Student: One lysine on this target is surrounded by side chains from both antibody chains. What are we looking at?

Tutor: A putative thioesterase from Beggiatoa, possibly just one domain of it, with an antibody Fv designed against it. Every structure and binding outcome we discuss is computed, not measured.

Student: Then here is the target: MTETPKKLLYRYSFPIRWSDMDALGHVNNSRYFTFMEQARIEWLDSLGMKLEGEEGPVLVKAECNYLLPIVYPATITVDTYVGKTGRSSVPFIHEIYDSQQPTKIYAQGHVVMVWVNYHMGKSLPLPDLWRQHFDA

And here is the starting Fv: VH: EVQLQQSGAELARPGASVKLSCKASGYTFTDYLMQWVKQRPGQGLEWIGAINPKLGITRYIQNFKGKATLTADKSSSTAYMQLSSLASEDSAVYYCARDVLISDDPPEIYWGQGTSVTVSS VL: DIVMTQSPASLSMAIGEKVTIRCITSTDVRKYINWYQQKPGEPPKLLISETTKRAPGVPSRFSSSGYGTDFVFTIENMLSEDVADYYCLQDRKLPYTFGGGTKLEIK

This is the structural model for those sequences.
């Protein structure tokens, strides 16, 4: 029962939208990935960092373990963790839970991003500015 | 075993074109960037450009735009470089070299044996 | 494009002496400098990546240090088989660029 070492980067809470639900009355499974993406963007915004230019992250793997359905209305919290980074790779771990009942865990996400030259699709080393936030 | 087999020596006249080949074996061709490097006799290495063979997308250093054209044939796992409007300064050995496209590892570069191009009247 | 200035252009050393080659970059490449060895008639051979990481089979007498824009490559106790041309390369950013090279000879 060991967890991979991880570091909490950011905690972000927001109400889900009624439109996030599908015809079955629960938040659509694809929207969980949107929630995780928004949480990563909010973290970057909190640092004043922008994803611009010839280089940046590309999503190479995303998976989500769905533990409990989310039903509108709800306010969720997404915790964003970073795992051990590679030369070009950044593994993110997300936990999604109810903001008012934190033991009510909705999902856990695992996302791997790789720093690339966008035009060529060639992986390049992670910028030191980003690495400073992960390895400290 | 990874191998890059380059085409044989070329003798060309000024103003002609030549198309060099680099046949790859022992790996998945479309997972790797193919680079090209020039070396004139007794001189240093010059990076020419690279091709992403999955997408056909290329990048050239400025000095070789218009001189070199990189292509790739996925079905034969072969990269090509065409040199146009040949002049004496194009006489050189040309290397292909494989670089991994997406990796967390330090670089692992495989080189072809080189192709000699001689431009003479 | 990142300009690489490598010095000296040629170097004559006695066996057992220390070889020092410098590479200066026009912009910050952090640790992303590779060093290549090239013997006559052969393609280049990667010796060191990420400034300090020796490729498999490369002897410990080869080393390198630096960060940012100023890099040094060192051969401790030069041997006759070390006679070759040496190049730095930055792979931080496309397009990749080589230094001008250093010809190493026995004195």

Where does the lysine fit?

Tutor: Numbering sequentially along each chain, without an antibody scheme, it is the target's Lys122. It lies in a strand and meets heavy-chain Leu33, Asp99 and Val100 and light-chain Leu94. We compare each variant with the reference, the best design so far.

Student: After light-chain Arg92→Leu, how well does this binder bind?

Tutor: Probably about as well as before. This CDR-L3 position trades a salt bridge with the target's Glu55 for packing against its Pro125, while light-chain Tyr67 loses a hydrogen bond to target Asp128. The new nonpolar contact may offset those losses. The starting design stays the reference.

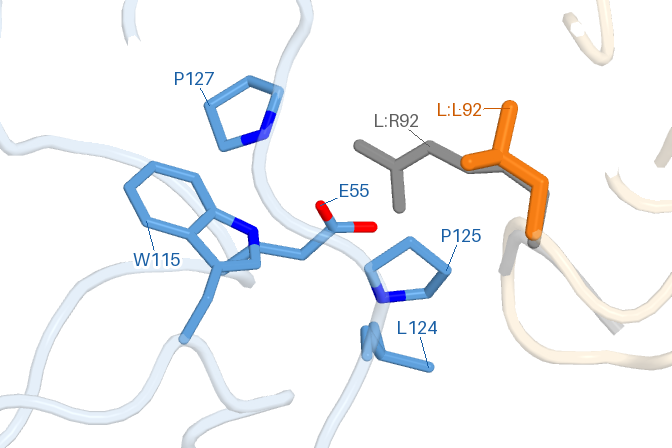
Light-chain Arg92→Leu near target Glu55 and Pro125, with the old side chain gray, the new one orange and target residues blue. The close-ups each come from a single predicted structure, whose polar contacts are dashed; the description keeps to bonds found in a majority of the models.

Student: Does light-chain Leu94→Lys make the association less stable?

Tutor: Yes, it is predicted to be far less stable, so we keep leucine. In CDR-L3 it nestles against target Asn117, Met120 and Lys122. The variant has no reliable docked structure to inspect, but lysine plausibly spoils that packing and brings a positive charge close to Lys122.

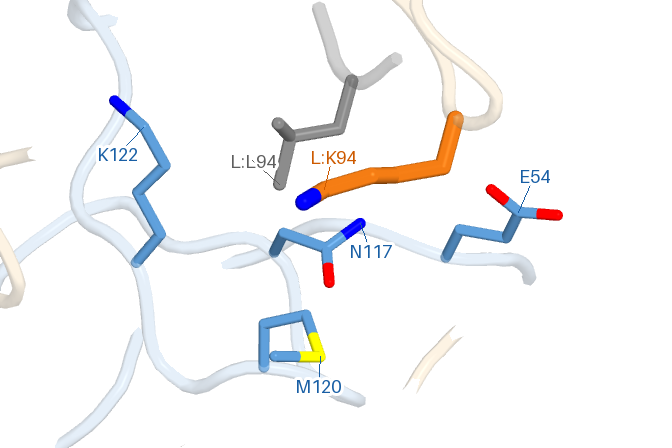
Light-chain Leu94→Lys with target Glu54, Asn117, Met120 and Lys122.

Student: Do heavy-chain Thr58→Ala, Arg59→Lys and Val100→Leu together make this a weaker binder?

Tutor: No, a stronger one in the predictions, and it becomes the reference. In CDR-H2, Ala58 gives up a backbone hydrogen bond to target His119, while Lys59 keeps the packing on Met120 and adds a salt bridge to Glu54. In CDR-H3, Leu100 preserves the backbone hydrogen bond to Lys122. Light-chain Arg92 also settles against target Pro125. With the mutations arriving together, none can take the credit alone.

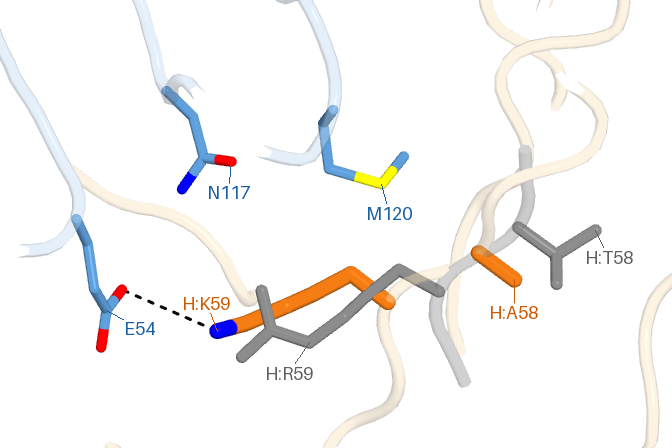
Heavy-chain Arg59→Lys and Thr58→Ala with target Glu54, Asn117 and Met120.

Student: Does heavy-chain Asp104→Ser represent an improvement in binding?

Tutor: No, a large predicted regression, and the aspartate stays. From CDR-H3 it rests against target Gly86 and Ser89, hydrogen-bonding to the backbone of Arg87, Ser88 and Ser89 and to the Ser89 side chain. A carboxylate can accept several such bonds at once, which serine's shorter, neutral side chain probably cannot match. The variant yields no trustworthy binding mode.

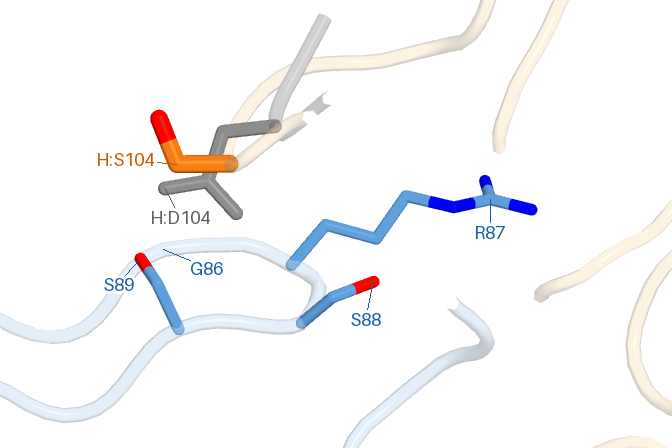
Heavy-chain Asp104→Ser with target Gly86, Arg87, Ser88 and Ser89.

Student: How well does it bind after light-chain Asp91→Pro?

Tutor: Probably less well, so the reference stands. The CDR-L3 aspartate forms a salt bridge with target Arg87, whereas proline only grazes Leu124. Heavy-chain Ala58 gains a backbone hydrogen bond to target His119, apparently too little to compensate. The missing charge is a likely cause, though proline could also distort the loop.

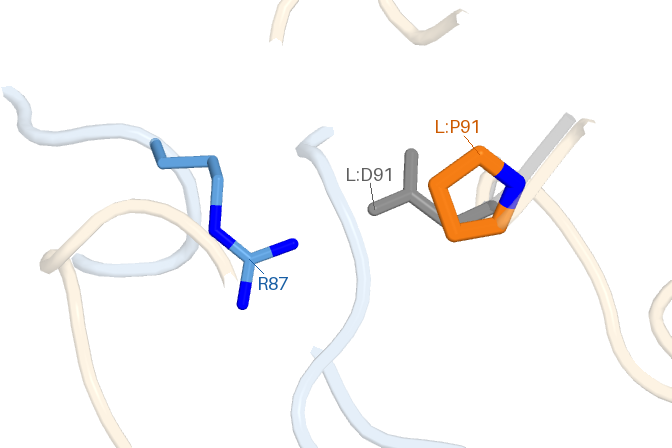
Light-chain Asp91→Pro with target Arg87.

Student: Do heavy-chain Leu100→Tyr, Leu101→Trp and Asp104→Tyr destabilize the association?

Tutor: Yes, severely, according to the model, and we keep none of them. In the reference, the backbones of Leu100 and Leu101 hydrogen-bond to target Lys122 and Ser123, while Asp104 holds the Gly86 to Ser89 stretch. The variant cannot be placed with confidence. The rings may crowd CDR-H3, but losing Asp104 could suffice, so we cannot judge the other mutations separately.

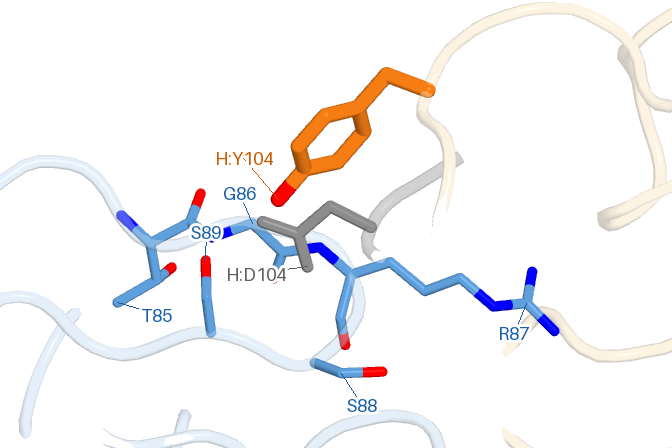
Heavy-chain Asp104→Tyr, with the variant laid onto the reference pose, beside target Thr85 through Ser89.

Student: Does heavy-chain Lys59→Arg make it a weaker binder?

Tutor: No, predicted binding is essentially unchanged, and Lys59 remains. Both long, positive side chains pair with target Glu54 and lie against Met120. Since this restores the starting residue, lysine itself seems unlikely to explain the earlier gain.

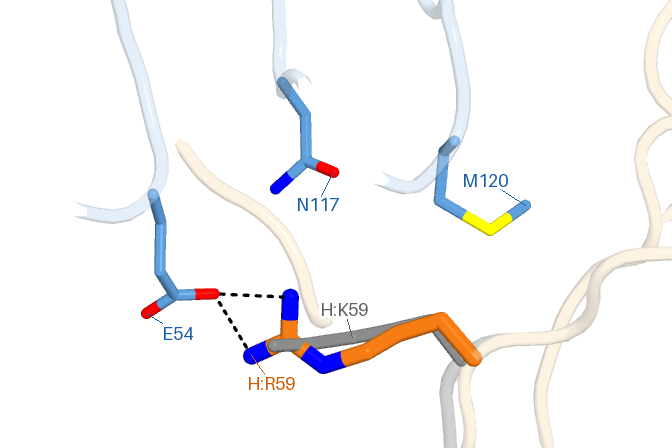
Heavy-chain Lys59→Arg with target Glu54, Asn117 and Met120.

Student: Is heavy-chain Asp104→Thr an improvement?

Tutor: No, the prediction is far worse, and we discard it. The aspartate's hydrogen bonds to target Arg87, Ser88 and Ser89 give way to an uncertain docking. Threonine is similar in size but branched and uncharged. Taken with serine, this suggests that a hydroxyl cannot stand in for the carboxylate.

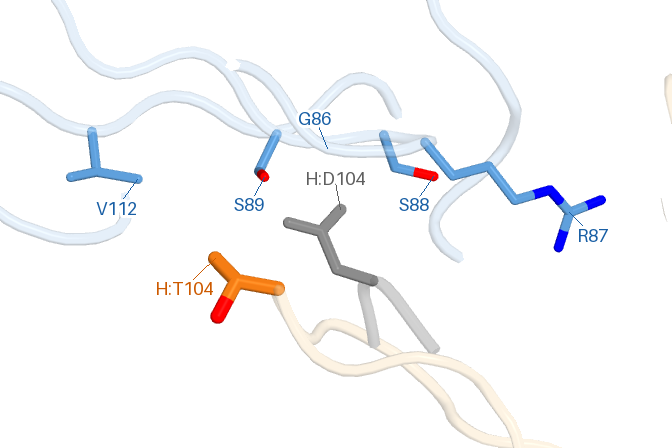
Heavy-chain Asp104→Thr with target Gly86 through Ser89 and Val112.

Student: After heavy-chain Leu100→Glu, how well does it bind?

Tutor: Probably about as well, so Leu100 stays. Glutamate makes the same backbone hydrogen bond to target Lys122 and forms no salt bridge with it. Valine, leucine and glutamate all supply this main-chain contact, which may explain the tolerance.

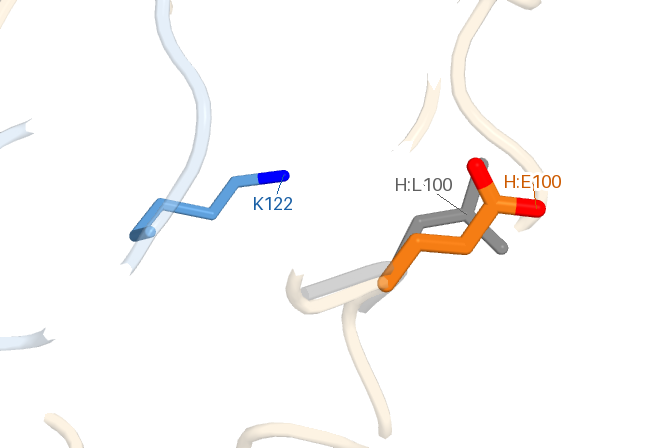
Heavy-chain Leu100→Glu with target Lys122.

Student: Does heavy-chain Ile57→His make the association less stable?

Tutor: No, the modelled association becomes more stable, and this is the new reference. Isoleucine in CDR-H2 simply leans on target His119. Histidine keeps that contact and hydrogen-bonds to the His119 backbone, and neighboring heavy-chain Ala58 gains its own backbone bond to that residue. A ring that both packs and hydrogen-bonds seems to suit this spot.

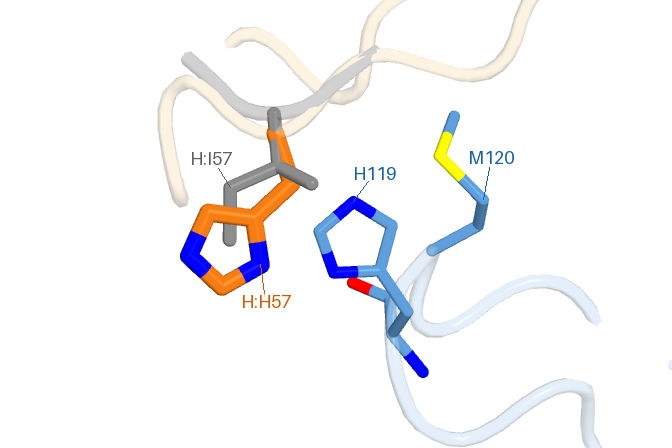
Heavy-chain Ile57→His with target His119 and Met120.

Student: Does light-chain Tyr96→His weaken the binder?

Tutor: No, computed binding stays about level, and we retain tyrosine. Either ring at this CDR-L3 position only brushes target Lys122, so there is probably little to lose.

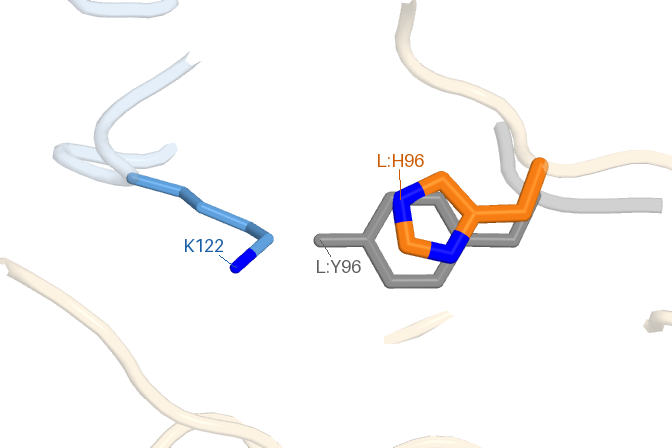
Light-chain Tyr96→His with target Lys122.

Student: Does heavy-chain Ala58→Thr improve binding?

Tutor: No, it is predicted to be neither better nor worse, and alanine stays. Both residues hydrogen-bond to target His119 through their backbone, so the side chain appears to matter little.

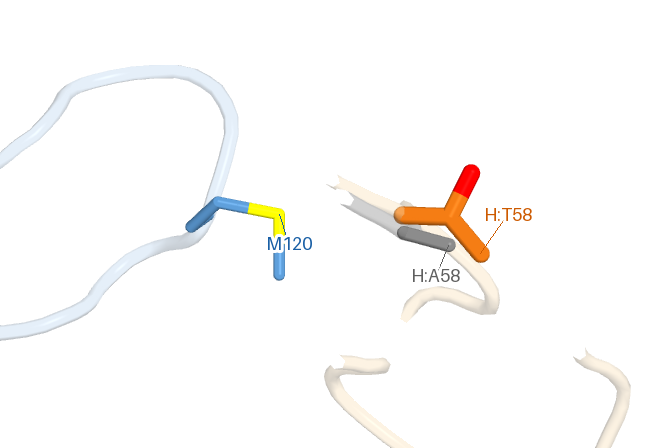
Heavy-chain Ala58→Thr with target Met120.

Student: And how well does it bind with light-chain Tyr96→Trp?

Tutor: Probably much as before, leaving the reference unchanged. The larger ring presses against target Lys122 and Leu124, where tyrosine hardly reaches Lys122. The contacts do not explain why that brings no gain.

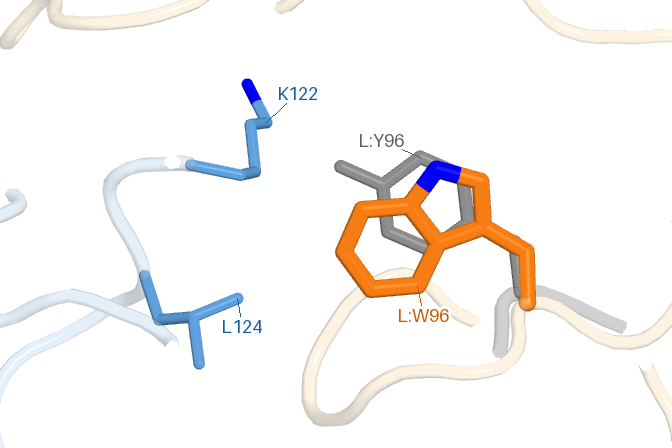
Light-chain Tyr96→Trp with target Lys122 and Leu124.

Student: Does heavy-chain Asp99→Glu make the association less stable?

Tutor: No, it is predicted to be more stable, and we adopt it as the reference. This CDR-H3 residue keeps its salt bridge with target Lys122 and now also packs against it, although heavy-chain Ile102 loses its packing on target Ser123. The extra methylene plausibly improves the fit while preserving the charge pair.

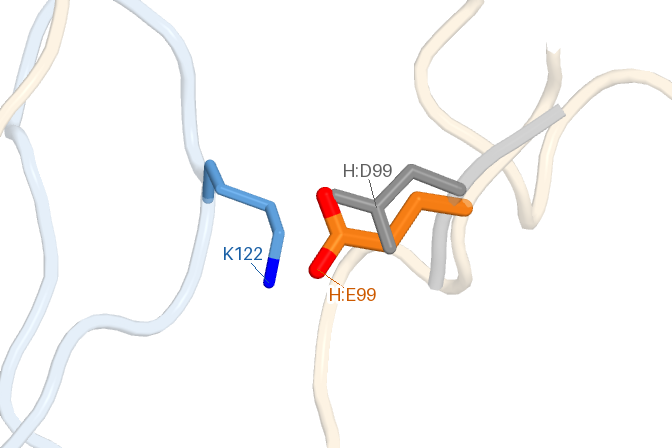
Heavy-chain Asp99→Glu with target Lys122.

Student: Does heavy-chain Lys59→Gln make it a weaker binder?

Tutor: No, expected binding is about the same, and we keep lysine. Glutamine gives up the salt bridge to target Glu54 but still lies against Met120. That bridge seems to add little, and lysine, arginine and glutamine all offer the packing.

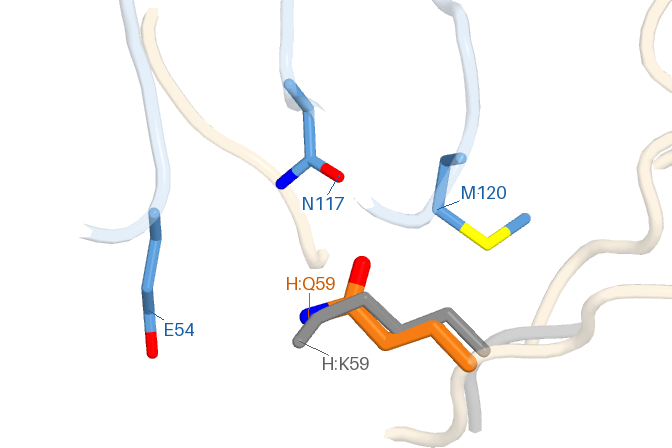
Heavy-chain Lys59→Gln with target Glu54, Asn117 and Met120.

Student: Which design comes out best overall?

Tutor: The one carrying heavy-chain Ile57→His, Thr58→Ala, Arg59→Lys, Asp99→Glu and Val100→Leu, with the original light chain. Its interface is confidently modelled, and it is predicted to bind far better than the starting design.

Its sequence is: VH: EVQLQQSGAELARPGASVKLSCKASGYTFTDYLMQWVKQRPGQGLEWIGAINPKLGHAKYIQNFKGKATLTADKSSSTAYMQLSSLASEDSAVYYCARELLISDDPPEIYWGQGTSVTVSS VL: DIVMTQSPASLSMAIGEKVTIRCITSTDVRKYINWYQQKPGEPPKLLISETTKRAPGVPSRFSSSGYGTDFVFTIENMLSEDVADYYCLQDRKLPYTFGGGTKLEIK

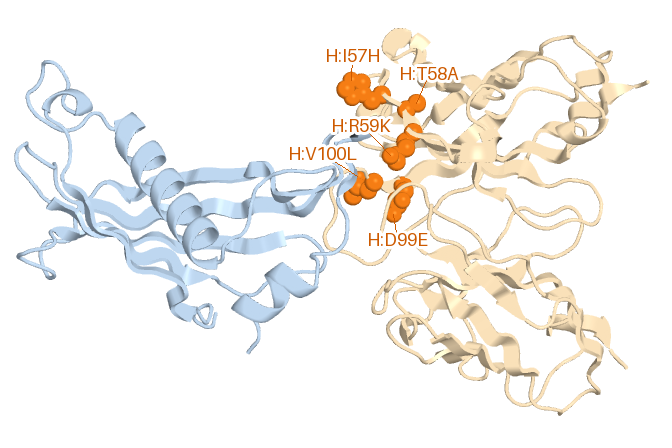
The whole final complex, with the target pale blue, the binder pale orange and side chains that differ from the start as orange spheres.

Student: So what does this target want from a binder?

Tutor: The predictions favor aspartate at heavy-chain 104 for the target's Gly86 to Ser89 stretch, leucine at light-chain 94 against Met120 and Lys122, and aspartate at light-chain 91 opposite Arg87. They prefer glutamate at heavy-chain 99, which both pairs with and packs against Lys122, and histidine at heavy-chain 57, which packs and hydrogen-bonds at His119. The improved designs also preserve the CDR-H3 backbone bonds to target Lys122 and Ser123.

Heavy-chain 58, 59 and 100 and light-chain 92 and 96 allow some freedom, and the salt bridges to target Glu54 and Glu55 each look dispensable. The predictions argue against lysine at light-chain 94, proline at light-chain 91, and giving up the carboxylate at heavy-chain 104.